# Designing an antibody Fv against PufQ

How can one antibody complement both oily and charged surfaces? The largely helical site on PufQ from Rhodovulum sulfidophilum mixes isoleucine, alanine and methionine, which favor burial, with lysine, arginine and glutamine, which need water or polar partners.

Target sequence: MTDQTSDVHMVRGHRPPKAEFMVYFTIIFIAALPLAFIASFLAMVRQGDLKTKGPIARAWSQARIITPMIFSA

Starting Fv: VH: QVQLVQSGAEVKKPGASVKVSCKAFGYTFTLNISHWVRQAPGQGLEWVGWIYPGKGRTNYAQKFQGRVTMTRDTSISTAYMELSRLRSDDTAVYYCARNSVFTLKAEIWGQGTMVTVSS VL: DIQMTQSPSSVSASVGDRVTIACRASESIDGEVNWYQQRPGKAPQLLIYADDILASGVPSRFSGSGSGTDFTLTINSLQPEDFATYYCQQVTSNQWTFGGGTKLEIK

Modelled complex:
């Protein structure tokens, strides 16, 4: 469904909703990385398995799910 | 210490409403998601919904859509769940729990609030 | 909604045994499965989140794994305090769902 106001807002310097979403996504992603690295390391040590989910994938998954909860539409 | 304290047990008649409170201690209320889970006697866990206290956004389980309302008062770090048009099968313990906005884990749970619906 | 089917519904085991509890999603998901332990009369407690990450303070005898539709919780070398009911939960969709539970009893 096309937002009929999006082009007008961009011409007037209005920041589109996608940019606000990406800011929240990026903040959550970056905040999740330290724990994701620790978690991936611990999982690898405990399981002895190199097939465990990597830290980037863990942080991405978390950001993808949490951001819509806090993003104001 | 991090803690969630819920309001006391309630006994209601069919058709009434109940509002359960969940007061948060020891963490930033607006940087967390409050979620509600219920458990009927002898039964499993059932998700009711969540609220993001920072902006008041909610998402309810489809089963409860139209009967549940989740609110919060950020000045006292308290989340609320109100369930209307109560039926006998709404008899359950209602738990609140918190997820950090940085993780999808419900690591802190309230003690539970027993809601009994009987004639 | 994504349904989570847990099996078995109950299991009897002895202290020191290894137990595996399965949880199957009704459609393929890309993870974010949590596992909870609930002792009688108590609130649930988080054991595993994000499929395979131990929650703080959880003993290393607990482990989680899985992908797609199949997820498992494994308890190595059961202890007396591990006799409880266990639940899986998916949080990948906007409709969070629990499995039906698995009661672990002492033999």

All structures and binding outcomes here come from computation, not measurement. H: and L: mark the antibody's heavy and light chains, each numbered sequentially, and unprefixed residues are PufQ's. Each mutant is built on the baseline, the best design so far, and its edits carry forward only where stated.

1. Explain whether H:K55S + L:N94R gains or loses affinity compared with the starting design. It gains predicted affinity and becomes the baseline. In CDR-H2, serine gives up lysine's hydrogen bond to Y24 and only grazes I70. Neither residue at L:94 makes a lasting contact, but neighboring L:S93 now meets P68, and L:D52 meets K51, so the benefit may be indirect.

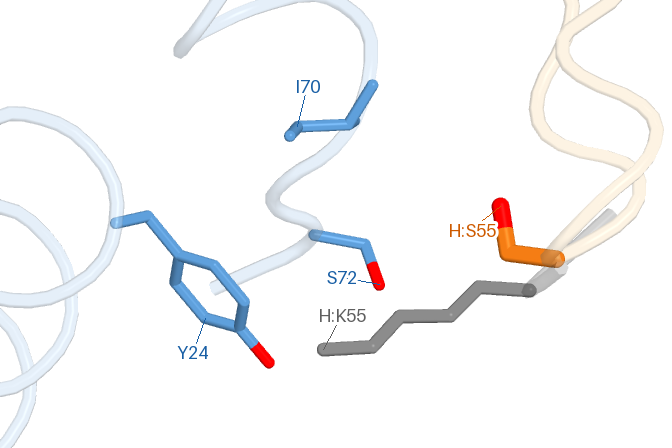
H:K55S is shown with the old side chain gray, the new one orange, and target residues Y24, I70 and S72 blue. These views use one predicted model apiece and draw its polar contacts as dashes; the description keeps to bonds found in a majority of the models.

2. Does H:I33F + L:T92D + L:Q95P weaken or strengthen binding? It weakens predicted binding. The CDR-H1 phenylalanine adds I70 to isoleucine's M69 contact, aspartate forms a salt bridge with R64, and proline stays off the target. Hydrogen bonds lost elsewhere, to P68, K51 and Q47, may outweigh these gains.

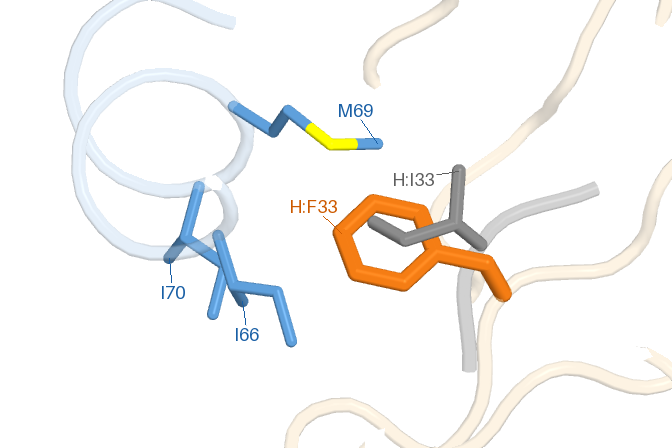
H:I33F is shown with I66, M69 and I70.

3. Compare H:Y52T + H:T103Q + L:L54W with the baseline: which binds more tightly? The baseline is predicted to. The original residues touch I70, Q62 and R46/Q47, respectively. The mutant cannot be placed reliably, so its contacts offer no explanation.

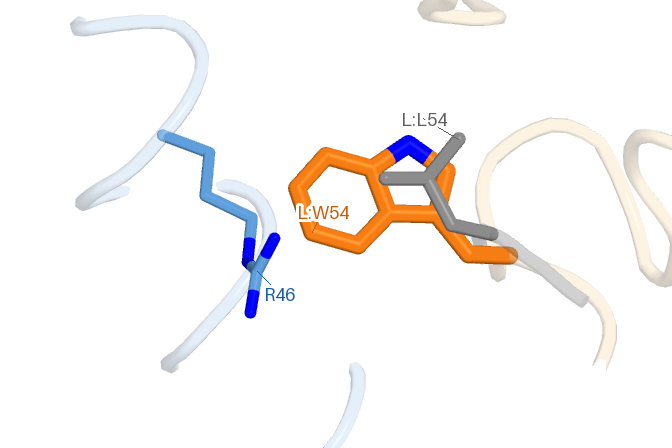
L:L54W appears near R46, with the old binder overlaid on the new pose.

4. Explain whether H:V101I + L:T92V gains or loses affinity. It probably loses predicted affinity. In CDR-H3, isoleucine keeps the backbone hydrogen bond to Q62 but trades I28 for I70, while L:92 stays peripheral. Lost packing against R46 and P68 elsewhere may be the cost.

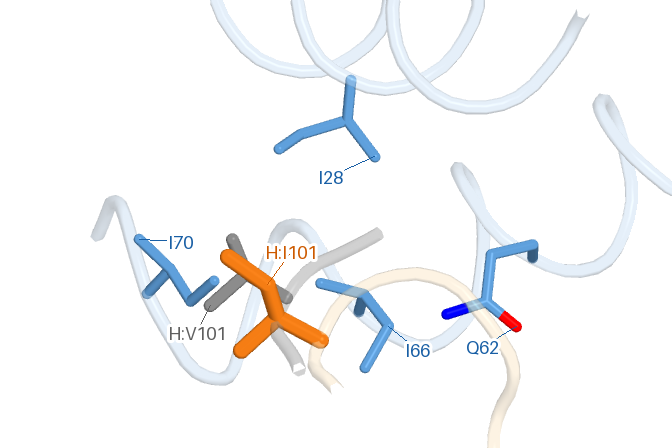
H:V101I is shown with I28, Q62, I66 and I70.

5. Does H:N99S + L:L54Y + L:S93Y weaken or strengthen binding? It weakens modelled binding. In the baseline, H:N99 brushes I66, L:L54 lies against R46 and Q47, and L:S93 nestles among I65, P68 and M69. Tyrosines might crowd those light-chain sites, but the mutant's placement is too uncertain to tell.

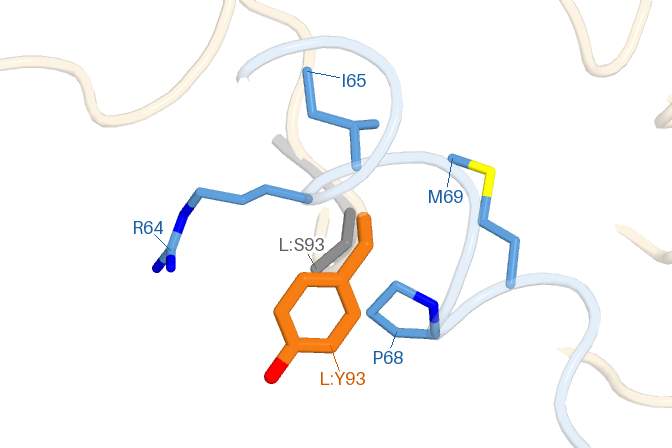
L:S93Y is shown with R64, I65, P68 and M69.

6. Which binds more tightly, H:Y52F + H:A106L + L:T92D or the baseline? The mutant is predicted to, and its edits are kept. H:F52 retains the I70 contact without tyrosine's hydroxyl, which may suit that nonpolar neighbor. H:106 stays off the target and L:92 still only skims I65, so the contacts explain little of the gain.

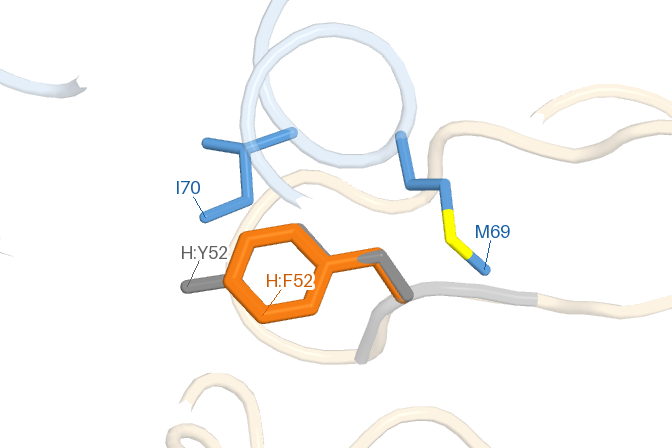
H:Y52F is shown with M69 and I70.

7. Explain whether H:I33F + H:S34M + H:K105Y gains or loses affinity. It gains computed affinity and becomes the baseline. Where isoleucine reaches only M69, phenylalanine spans I66, M69 and I70, and CDR-H3 gains backbone hydrogen bonds to Q62. Fuller coverage of this oily patch plausibly helps, although the other edits, which make no lasting contact, could contribute by shaping the loops.

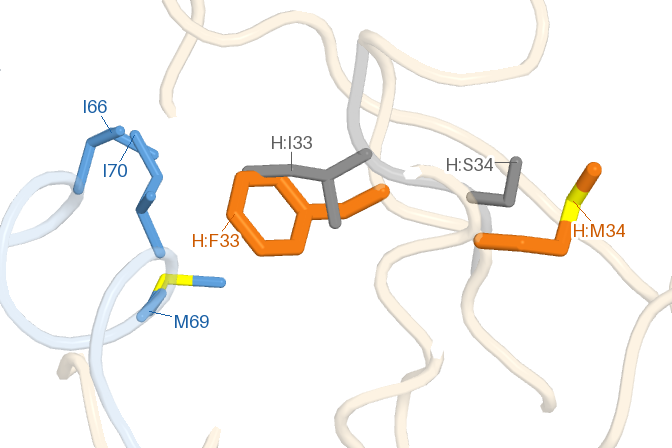
H:I33F + H:S34M is shown with I66, M69 and I70.

8. Does H:T103S + L:S93F weaken or strengthen binding? It probably weakens predicted binding. H:103 loses its backbone hydrogen bond to Q62, and L:93 keeps P68 but releases I65. Threonine's branch may steady CDR-H3, and a ring may fit CDR-L3 less well than serine.

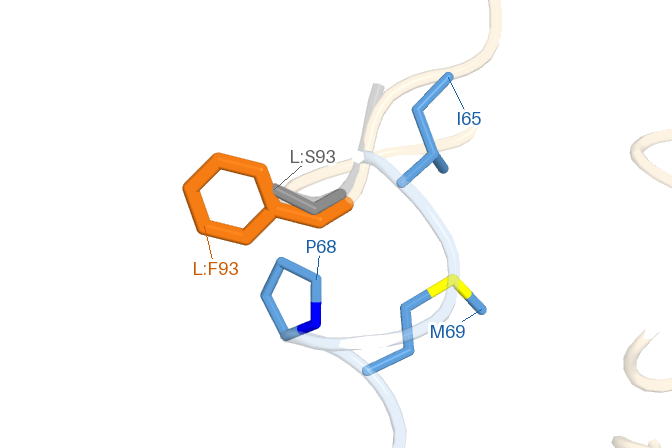
L:S93F is shown with I65, P68 and M69.

9. Compare H:W50I + L:G31E + L:D52Y with the baseline: which binds more tightly? The baseline does, in the model. H:50 still touches M69, and glutamate turns a marginal position into a salt bridge with R58. However, tyrosine in CDR-L2 forfeits aspartate's hydrogen bonds to Q47, K51 and T52, and the pose shifts. Its packing against Q47 and T52 seems a poor substitute.

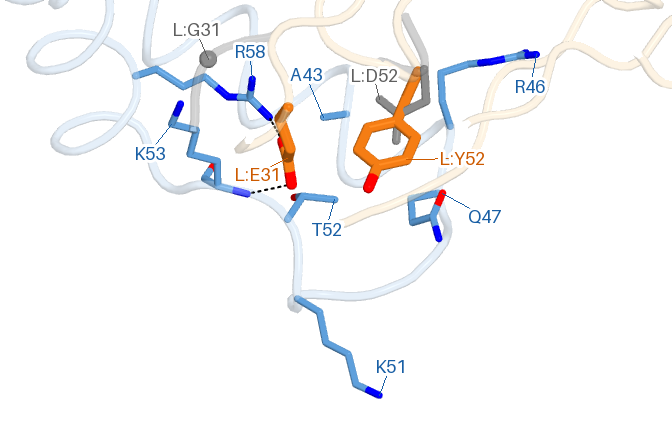
L:D52Y + L:G31E appears with Q47, K51, T52, K53 and R58, with the old binder overlaid on the new pose.

10. Explain whether H:V101L + L:I53E gains or loses affinity. It loses predicted affinity. Leucine keeps the Q62 bond but exchanges I66 for I28 and I70. Glutamate surrenders isoleucine's packing against R58 without forming a salt bridge, and its neighbors lose hydrogen bonds to Q47. This arginine may be offering L:53 a packing surface more than a charge.

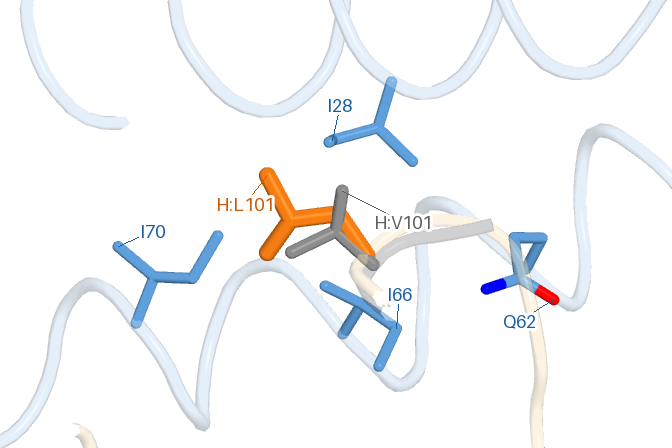
H:V101L is shown with I28, Q62, I66 and I70.

11. Does H:P53L + L:D51A weaken or strengthen binding? Neither; predicted binding is about steady. H:53 lies off the target before and after, and alanine removes only glancing contacts with T52 and K53, so little appears to be at stake.

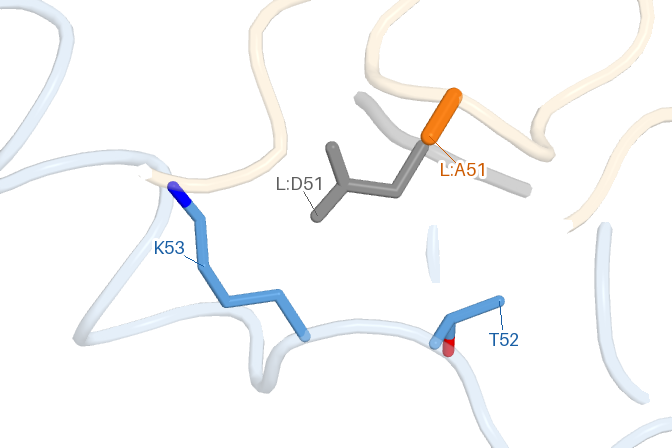
L:D51A is shown with T52 and K53.

12. Which binds more tightly, H:W50L + L:D92Y or the baseline? Neither; they look equivalent in the model. H:50 trades M69 for A73. At L:92, where aspartate only brushes I65, tyrosine rests against R64 and bonds to it through the backbone. Gains and losses may cancel.

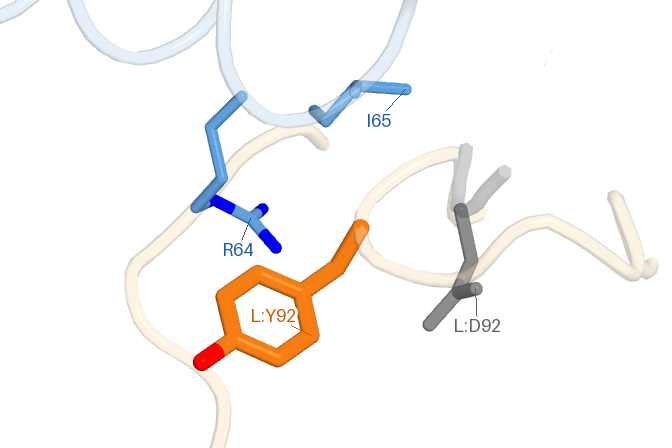
L:D92Y is shown with R64 and I65.

13. Explain whether L:Q95P gains or loses affinity. It gains slightly in predicted affinity and is kept. Neither residue holds the target, but adjacent L:R94 now meets P68, H:W50 meets S72, and L:D30 pairs with K53. Proline may stiffen CDR-L3 usefully here, though its presence in unsuccessful mutant 2 suggests that context matters.

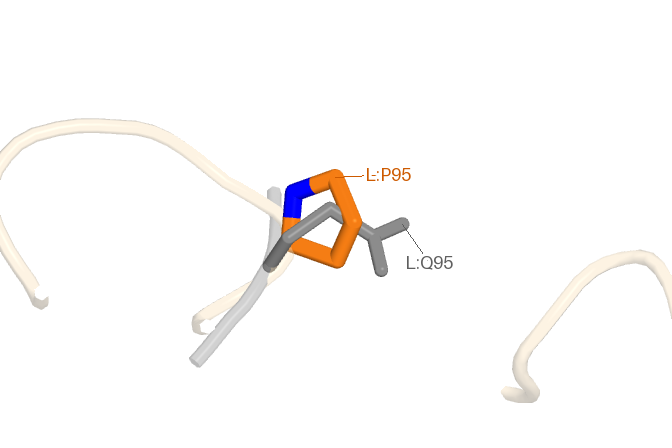
L:Q95P is shown with no target residue close enough to draw.

14. Does H:F33L + L:A50Q + L:L54Y weaken or strengthen binding? It weakens computed binding. Leucine loses the ring's I66 contact, and tyrosine stays against R46 and Q47, hydrogen-bonding to Q47, but loses the backbone bonds to both. Glutamine's new bonds to R58 apparently cannot compensate.

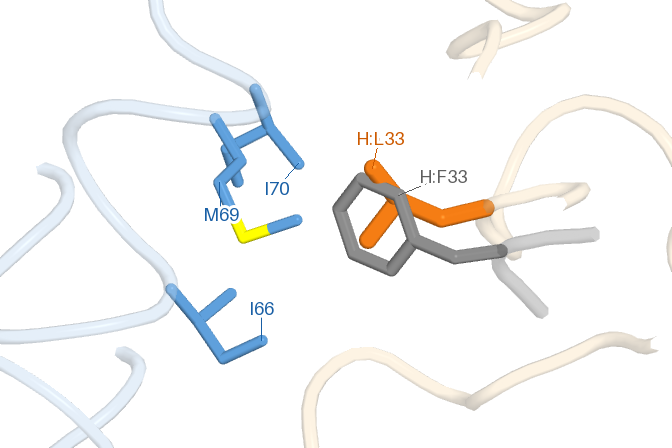
H:F33L is shown with I66, M69 and I70.

15. Compare L:D51A + L:R94T with the baseline: which binds more tightly? Neither; their predicted affinities are similar. Alanine drops a faint T52 contact. Threonine only grazes M69, whereas arginine touches P68 and M69 and hydrogen-bonds to S72, suggesting that those contacts are dispensable.

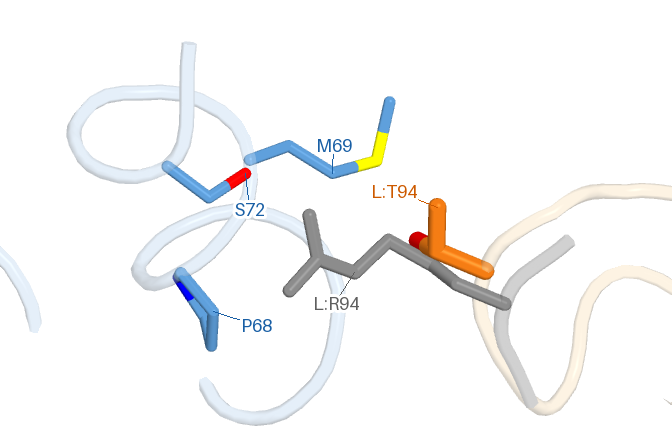
L:R94T is shown with P68, M69 and S72.

16. Explain whether H:F33V + H:V101Y + H:T103H gains or loses affinity. It loses a great deal of predicted affinity. The original residues cover I66, M69 and I70 and bond to Q62. Changing them together may dismantle the core, but no dependable pose emerges to confirm this.

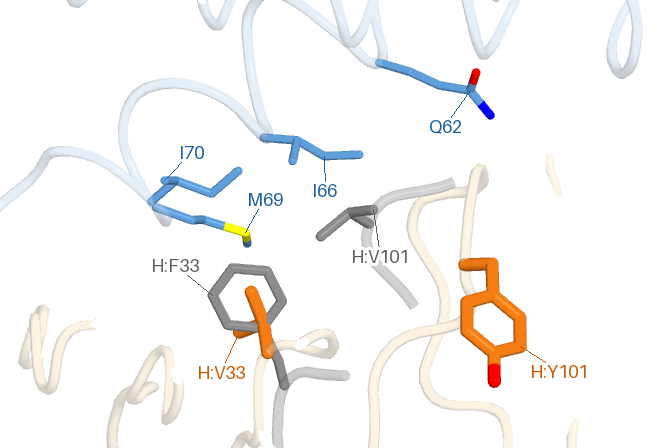
H:F33V + H:V101Y is shown with Q62, I66, M69 and I70.

17. Does H:V101I + L:E32L + L:V33L weaken or strengthen binding? Neither; modelled binding is about unchanged. Isoleucine preserves valine's Q62 and I66 contacts, and L:33 remains off the target. L:32 keeps S61 but loses its salt bridge with K53, which may therefore matter little.

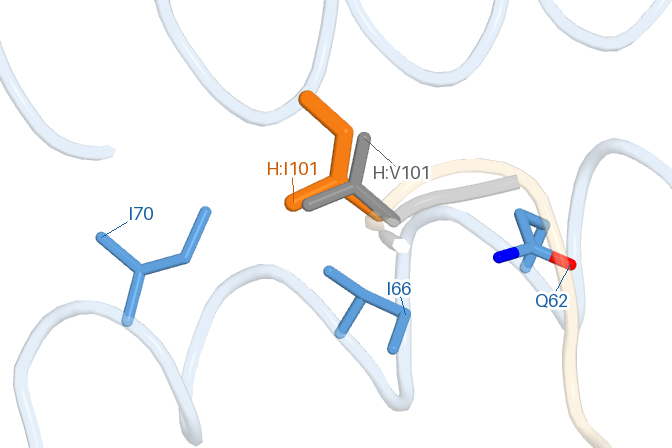
H:V101I is shown with Q62, I66 and I70.

The best design is mutant 13, carrying H:I33F + H:S34M + H:Y52F + H:K55S + H:K105Y + H:A106L + L:T92D + L:N94R + L:Q95P. It is predicted to bind far better than the start, with moderate confidence in its modelled interface.

Final Fv: VH: QVQLVQSGAEVKKPGASVKVSCKAFGYTFTLNFMHWVRQAPGQGLEWVGWIFPGSGRTNYAQKFQGRVTMTRDTSISTAYMELSRLRSDDTAVYYCARNSVFTLYLEIWGQGTMVTVSS VL: DIQMTQSPSSVSASVGDRVTIACRASESIDGEVNWYQQRPGKAPQLLIYADDILASGVPSRFSGSGSGTDFTLTINSLQPEDFATYYCQQVDSRPWTFGGGTKLEIK

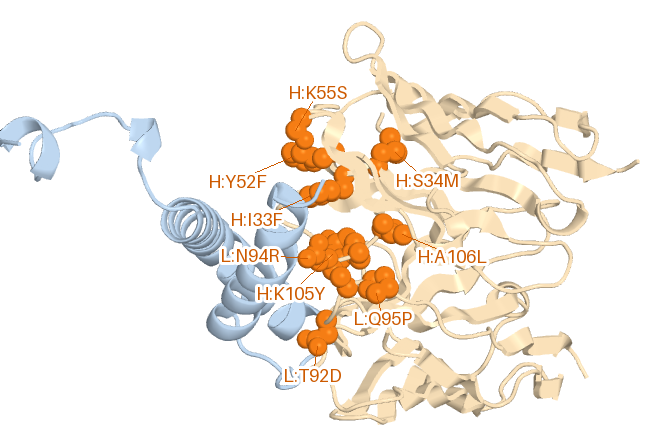
The final complex shows PufQ in pale blue and the Fv in pale orange, with side chains changed from the start as orange spheres.

What does PufQ want from a binder? The predictions favor hydrophobic coverage of I65, I66, M69 and I70, with an aromatic ring at H:33 supported by H:L104 and L:W96, while H:F102 covers A31, A32 and L35. They also favor compact, branched residues at H:101 and H:103, whose backbones bond to Q62, and, slightly, proline at L:95. In CDR-L2, they favor a hydrogen-bonding aspartate at L:52 beside T52, and aliphatic side chains at L:53 and L:54 against R58, R46 and Q47.

The predictions discourage aromatics at L:52, L:54 and L:93, glutamate at L:53, leucine or tyrosine at H:101, shrinking H:F33 and replacing H:T103. Each of these changes comes bundled with other edits, so none can be blamed alone. Nor do the predictions reliably reward extra salt bridges, particularly when existing packing or hydrogen bonds are lost in exchange.